Side-chain replacements in a nanobody against Pca regulon regulatory protein

The target, Pca regulon regulatory protein from Actinomycetes: MHMADDKHDVGGAEGAPPSILAKAFVVIGAFNERDRVLTLTQISRKTGLPKSTVHRLLQRLGELDVIEEHGAGYRLGIRLLQLVSSMPVDGMREVALPHLAQLQAWSKESVHFGVLRGNEVVVLQALFAVDHERPIGEVGTRIPAHLSAMGRAMMAYLPENELTELLAGPLVGLTPRSVTDPVQIHEELKRVRVSGAAIQKDGVVLGLGNIAAPVLIKGRPMGAIAVQFDTSKQVSESMINAVKLTAHRISRDTAQMLSQGRADLFPFDD

The starting nanobody: QVQLVESGGGLVQPGRSLRLSCAASGYSISLYPMAWYRQAPGKQRELVASILNEDYIYYADSVKGRFTISRDNGKNTVYLQMNSLKPEDTAVYYCNVPSRGYWGQGTQVTVSS

Modelled complex:
Amino acid sequence: MHMADDKHDVGGAEGAPPSILAKAFVVIGAFNERDRVLTLTQISRKTGLPKSTVHRLLQRLGELDVIEEHGAGYRLGIRLLQLVSSMPVDGMREVALPHLAQLQAWSKESVHFGVLRGNEVVVLQALFAVDHERPIGEVGTRIPAHLSAMGRAMMAYLPENELTELLAGPLVGLTPRSVTDPVQIHEELKRVRVSGAAIQKDGVVLGLGNIAAPVLIKGRPMGAIAVQFDTSKQVSESMINAVKLTAHRISRDTAQMLSQGRADLFPFDD
Amino acid sequence: QVQLVESGGGLVQPGRSLRLSCAASGYSISLYPMAWYRQAPGKQRELVASILNEDYIYYADSVKGRFTISRDNGKNTVYLQMNSLKPEDTAVYYCNVPSRGYWGQGTQVTVSS
């Protein structure tokens, strides 16, 4: 939990005023796995929005069943489950979950499932190790694709034109160990294509690494899974193989689900 | 039309503080990692701080304990609070969106007596 408290208006230049829609999503975004019920004051503090603004937004979001009252506070409303269940990627999350659970139970590590969106990996599912105090890569987390193991696992199987576009422009890091040289990234992707797995250490968070493998449908990377590890640990061949096997099983089950009634979810193939 | 505009730089005496702001437009910062870089004359650009989320923040050793990165999603703005400034902190400071390669124009910070 971040304890610094300087959320009130602190002088200096500010960005363009956000729209009412953007502010509504800032309020919704105040909630997470650790803060499922928040008071008006807590939401105002977390979002930096004035209490009067937050109060009005909560009333309007409540009318839409996106937020609901709970005790002296508020929580996310059930309407959001309906919206999430209609997302095209929701089926892949559901297919991935039991396989991620098996991998998490076997490895005792945190495990993730994510997809590539533009130049980023977006985490769609995470299962955290029991003894981790602060989960890393919560659902919705966005990570630069060129820095992440899941990103590299997917990038290795992209068509050349899509890979070139993704790597166009300046690549920037998050730590001193981030790999940002396109030539080095291409060499790492060649190794991924040979081994079937991507391994990243320290490039996103110092002290943490990931082993990832792609979920492939007809050779296209539809997602990736990863196991997170402390970089003081040696990467074992059995862990690499488990990650690859898990990704394969998710690929098989996803392809089966899609072929059984979801032809409209695939682009027309000729 | 994504724009990142840095402000808050200036000339200050050693030991004083400045707060840099990076105001974003056409782009919501709440969804993305953000970083601050600096470049002193004749030197390579260096990473000063980055924020993946509020739980995972990196600081360069030269600024750790003195600088604080934060963001205010309601104002779509990233901050760099710079305390106990030293002449070695003199540089142009840039904010950046690592996943998208967007850079601001930079703001000059000069620390001298």

The site combines a nonpolar target loop (V172 to P176), a hydrophobic patch (I136, I143, V204, V205) and the charged residues E120, R134 and R142. The binder meets it with its framework and all three variable loops, CDR1 to CDR3. Numbering is sequential along each chain, not by an antibody scheme.

The structures and binding effects described here are computed predictions, not measurements. Each design is built on the best so far, the incumbent, and compared with it.

L31D versus the starting incumbent is predicted to be equivalent. Leucine and aspartate alike only graze target R142 from this CDR1 position. Elsewhere, binder Y56 gains hydrogen bonds to the target backbone while binder D55 loses its salt bridge to target R134, changes that may cancel. Leucine stays.

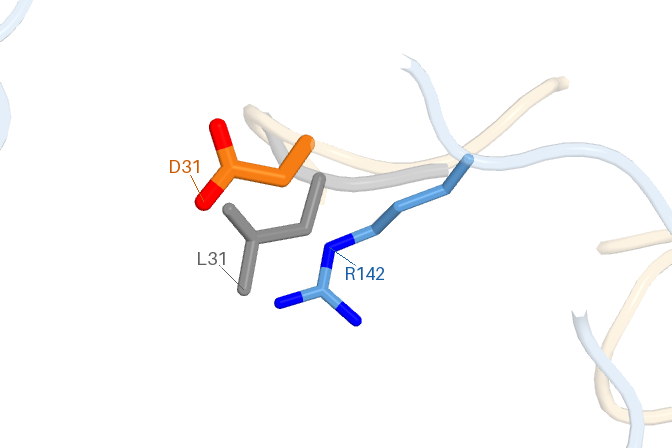
L31D beside target R142, with the old side chain gray, the new one orange and target residues blue. Each close-up shows one of several predicted models, with close polar atoms joined by dashes; the text counts only contacts that most of the models share.

For the N96G design, the computed verdict is inconsequential. The CDR3 asparagine rests against target V172, whereas glycine makes no lasting contact. That packing apparently contributes little, and the incumbent stands.

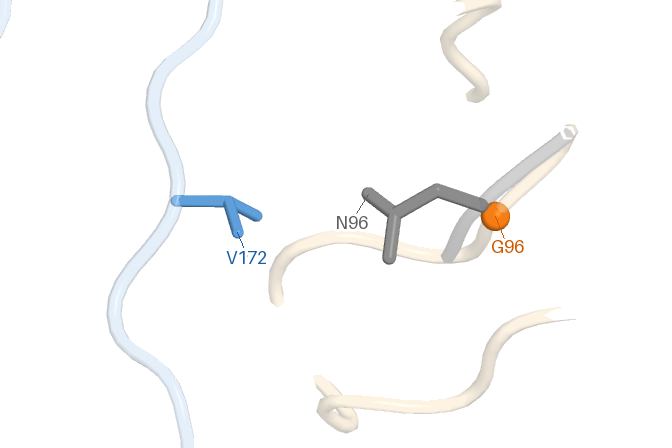
N96G beside target V172.

With S50R and L52M together in CDR2, predicted target engagement is greatly reduced. Binder S50 had hydrogen-bonded to the backbone of target L174, while L52 brushed target R142, V204 and V205. The new design cannot be placed reliably and is dropped. Arginine may be too large for serine's space, but the two effects cannot be separated.

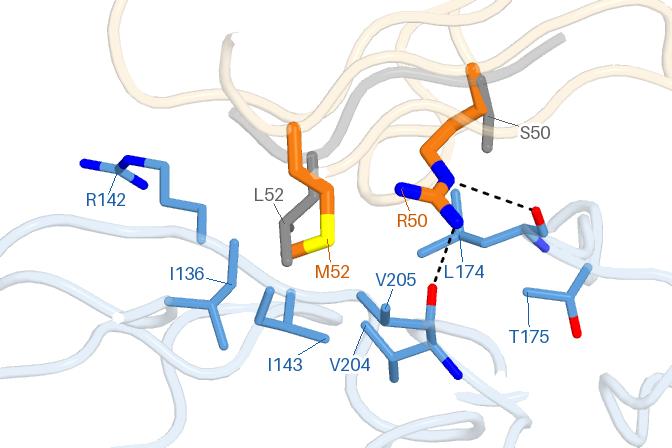
S50R and L52M with target I136, R142, L174, V204 and V205.

Against the target, the L52F design is predicted to perform better than the incumbent. Where leucine hardly reached the surface, phenylalanine lies against target I136, T141, I143, V204 and V205. The larger ring probably fills this hydrophobic patch more completely. L52F is carried forward.

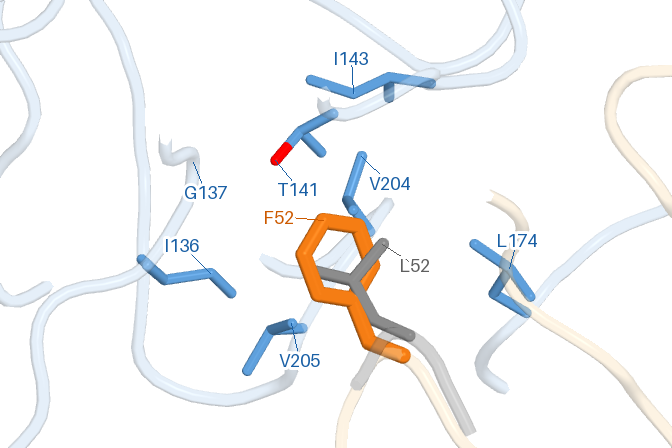
L52F among target I136, T141, I143, V204 and V205.

Swap in F52L and D55G, and the binder is expected to end up weaker. Leucine gives up the ring's packing, and glycine removes CDR2's salt bridges to target R34 and R134. The binder also shifts. Reversing L52F could explain the loss by itself, so the value of D55 remains uncertain. Neither replacement is kept.

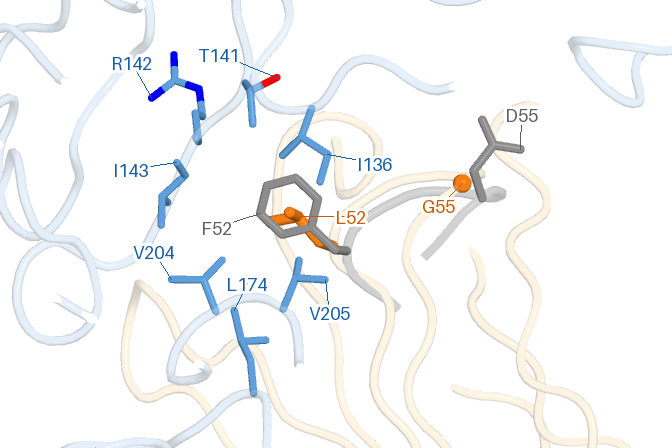
F52L and D55G with target I136, T141, I143, V204 and V205.

F52L with P98D is predicted to be far weaker than the incumbent. Leucine retains only target I136 from the patch. In CDR3, proline had nestled against target V172 and L174, while aspartate merely skims E120 and V172; binder W103 loses V172 too. A carboxylate plausibly suits this nonpolar loop poorly, compounding the loss of the ring.

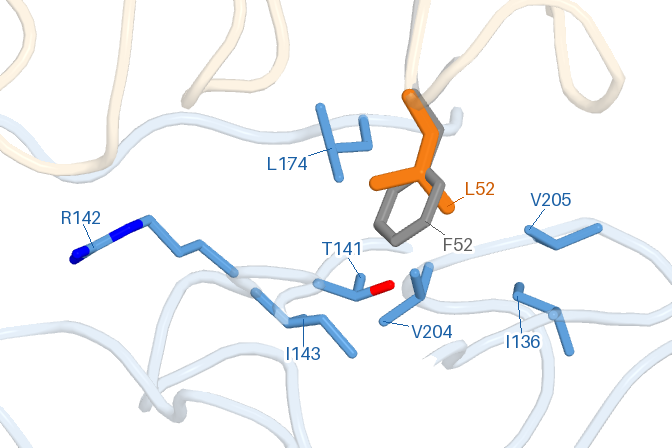
F52L among target I136, I143, L174, V204 and V205.

The computed verdict on F52Y with S99V is detrimental. Tyrosine keeps most of the patch but loses target I143. In CDR3, valine trades serine's hydrogen bond to target E120 for a backbone bond to target N119 and contact with I143. Either a hydroxyl in a greasy patch or branching at position 99 could be responsible, and both are discarded.

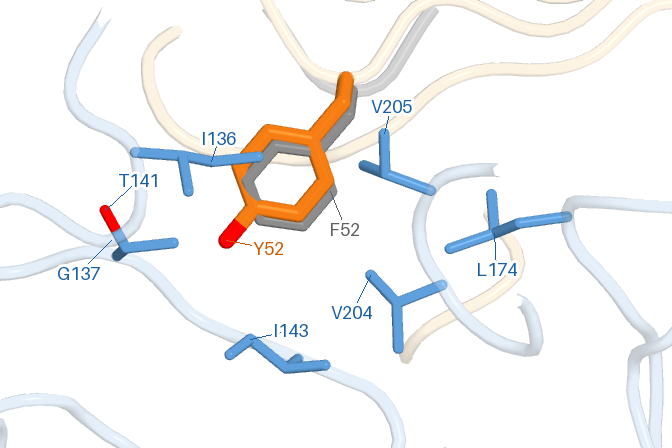
F52Y among target I136, T141, I143, V204 and V205.

N53H and Y56L, both in CDR2, sharply reduce predicted engagement relative to the incumbent. Position 53 is marginal to the interface with either residue. Leucine at 56 still meets target I136 and V205, but loses tyrosine's hydrogen bond to the R134 backbone and its packing against R134 and L208. That makes Y56L the likelier cause, though it is not tested alone.

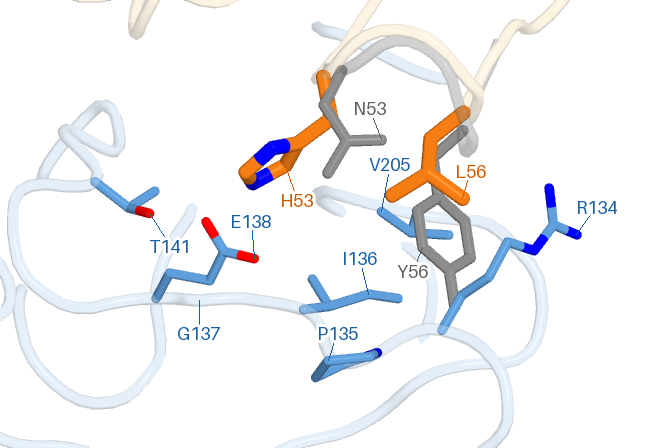
N53H and Y56L with target R134, P135, I136, E138 and V205.

The Y32F design is modelled as performing on par with the incumbent. Either CDR1 ring leans on target R142, suggesting that the hydroxyl adds little here. Tyrosine is retained.

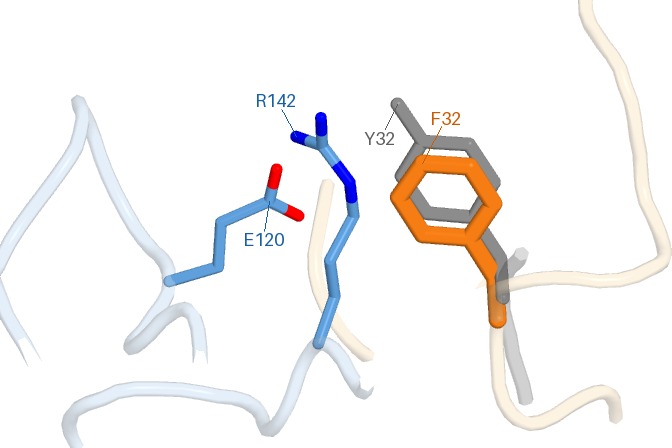
Y32F beside target E120 and R142.

Put S99G and R100Q into CDR3, and the result is a stronger predicted binder. Glycine gives up serine's contacts with target E120 and P144 and bonds through its backbone to target N119. Glutamine forfeits a salt bridge with E120 but removes a positive charge near target R142, and binder W103 gains contact with target P170. Less repulsion, a more adaptable loop, or both may explain the gain. This design becomes the incumbent.

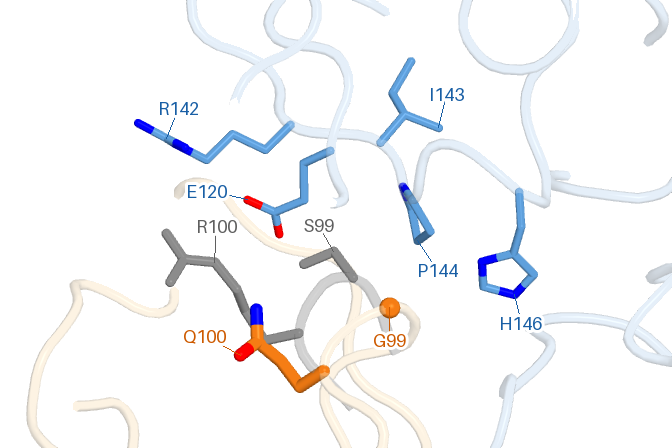
S99G and R100Q with target E120, R142, P144 and H146.

Y56F with Y58R comes out far weaker than the incumbent in the prediction. Binder Y56 had hydrogen-bonded to the target R134 backbone, and Y58 had covered target P176 and L206. Now no dependable binding arrangement emerges. Removing a hydroxyl and putting a charge against nonpolar residues could each hurt, so both CDR2 tyrosines stay.

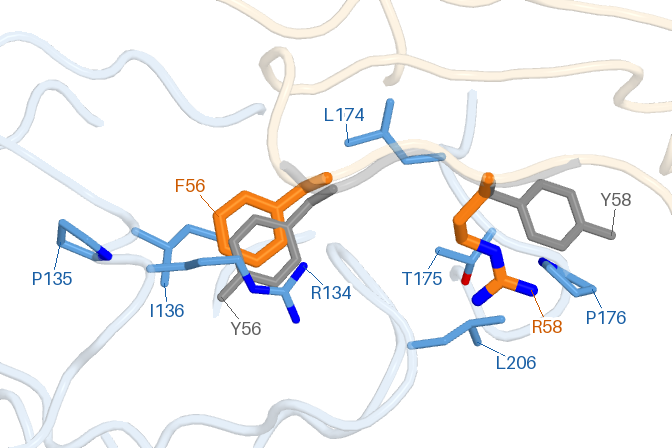
Y56F and Y58R laid onto the earlier design's pose, with target R134, I136, P176 and L206.

For L31R, the predicted effect is inconsequential. The incumbent's L31 shares a backbone hydrogen bond with target R142; with arginine, the binder shifts and bonds to the backbone of target V139 instead. This looks like an even trade, and it is not adopted.

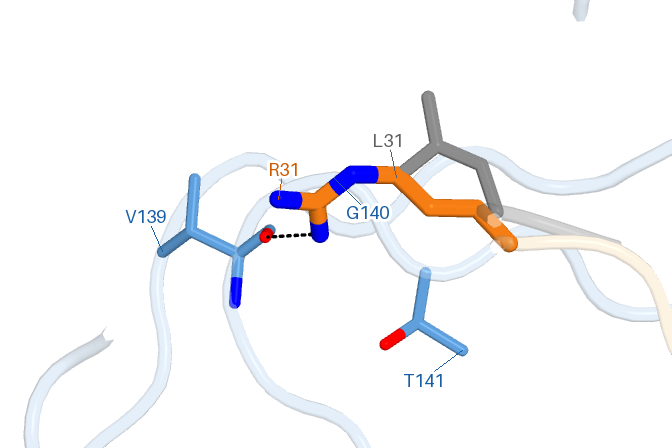
L31R beside target V139, G140 and T141.

With Y32H and F52S, computed engagement falls far below the incumbent's. Histidine keeps target R142 and hydrogen-bonds to E120, but serine has no stable hold on the hydrophobic patch. The binder moves, its E54 finding new contacts while framework Y37 leaves target V172. Losing the ring at 52 is probably the main cost, given the earlier result for L52F alone.

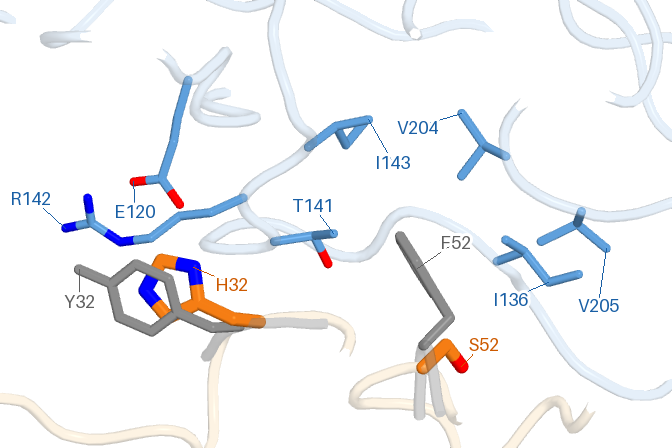
Y32H and F52S with target E120, I136, R142, I143 and V205.

The design with V97F and G99A in CDR3 is expected to perform worse than the incumbent. Valine had grazed target E120, and phenylalanine finds no steady partner. Alanine touches target E120 and P144 but lacks glycine's backbone bond to N119. Added bulk at either position may disturb the loop, and neither replacement is kept.

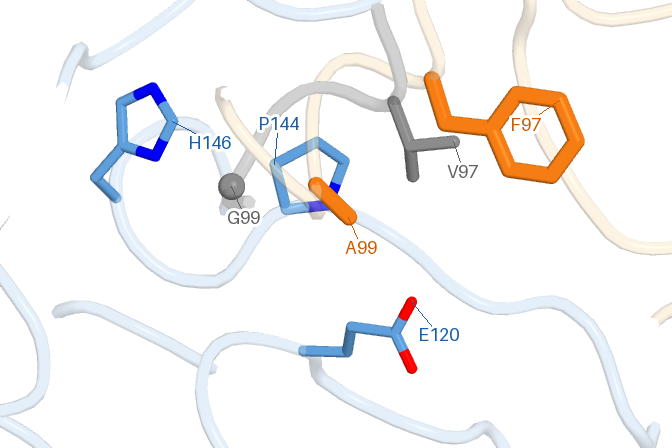
V97F and G99A with target E120, P144 and H146.

Swap in L31N and Y32R, and predicted binding ends up stronger. Asparagine preserves the backbone bond to target R142 and adds contact with G140. Arginine keeps tyrosine's packing against target E120 and R142 and forms a salt bridge with E120, while binder P33 gains target P144. These gains presumably outweigh placing a like charge near R142. Both CDR1 replacements are carried forward.

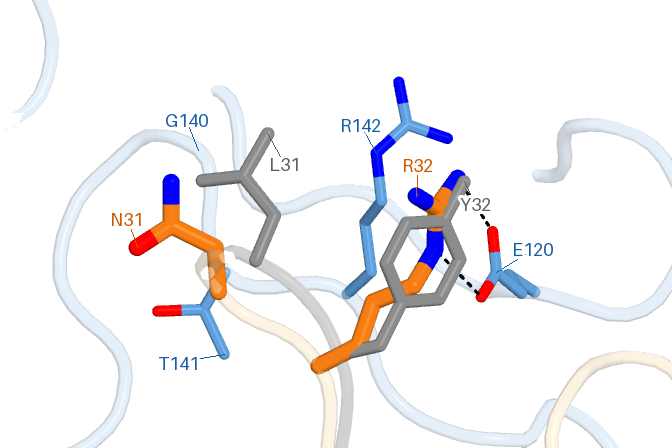
L31N and Y32R with target E120, G140, T141 and R142.

S50A with Y56G is computed to be weaker than the incumbent. Alanine still touches target L174 but loses the hydrogen bond to its backbone. Glycine gives up target R134 and L208 and scarcely reaches I136 and V205. Both CDR2 losses may contribute, and the design is set aside.

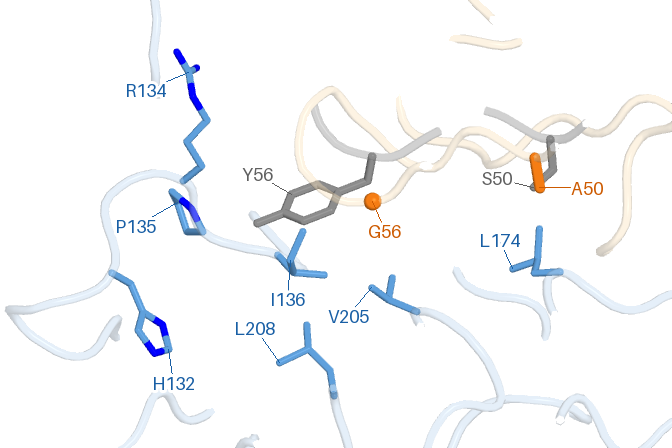
S50A and Y56G with target R134, I136, L174, V205 and L208.

The best design overall carries L31N, Y32R, L52F, S99G and R100Q. It is predicted to bind far better than the start, with a confidently modelled interface.

Its sequence: QVQLVESGGGLVQPGRSLRLSCAASGYSISNRPMAWYRQAPGKQRELVASIFNEDYIYYADSVKGRFTISRDNGKNTVYLQMNSLKPEDTAVYYCNVPGQGYWGQGTQVTVSS

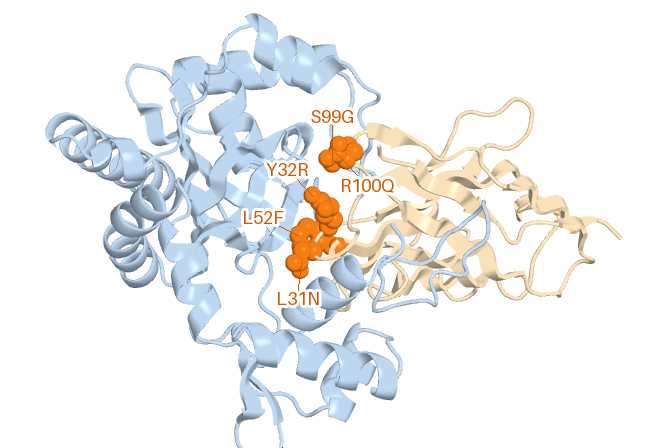
The final complex, with the target pale blue, the binder pale orange and side chains that differ from the start as orange spheres.

Against this target, the predictions favor an aromatic CDR2. The clearest case is phenylalanine at binder position 52, covering the patch around target I136, I143 and V205. They also favor keeping binder Y56 and S50, which combine packing with hydrogen bonds to the target backbone, and Y58, although these were only changed in pairs. Binder P33, Y37, L47, P98 and W103 supply a largely nonpolar face for the target loop around V172 and L174.

Near target E120 and R142, the favored binder pairs are N31 with R32, providing a salt bridge, and G99 with Q100, a minimal residue beside a neutral one. Single replacements at 31, 32 and 96 make little predicted difference. The predictions argue against smaller or more polar residues at 52 and against losing tyrosine at 56. More tentatively, since the evidence comes from paired replacements, they discourage charge at 50, 58 or 98 and extra bulk at 97 or 99.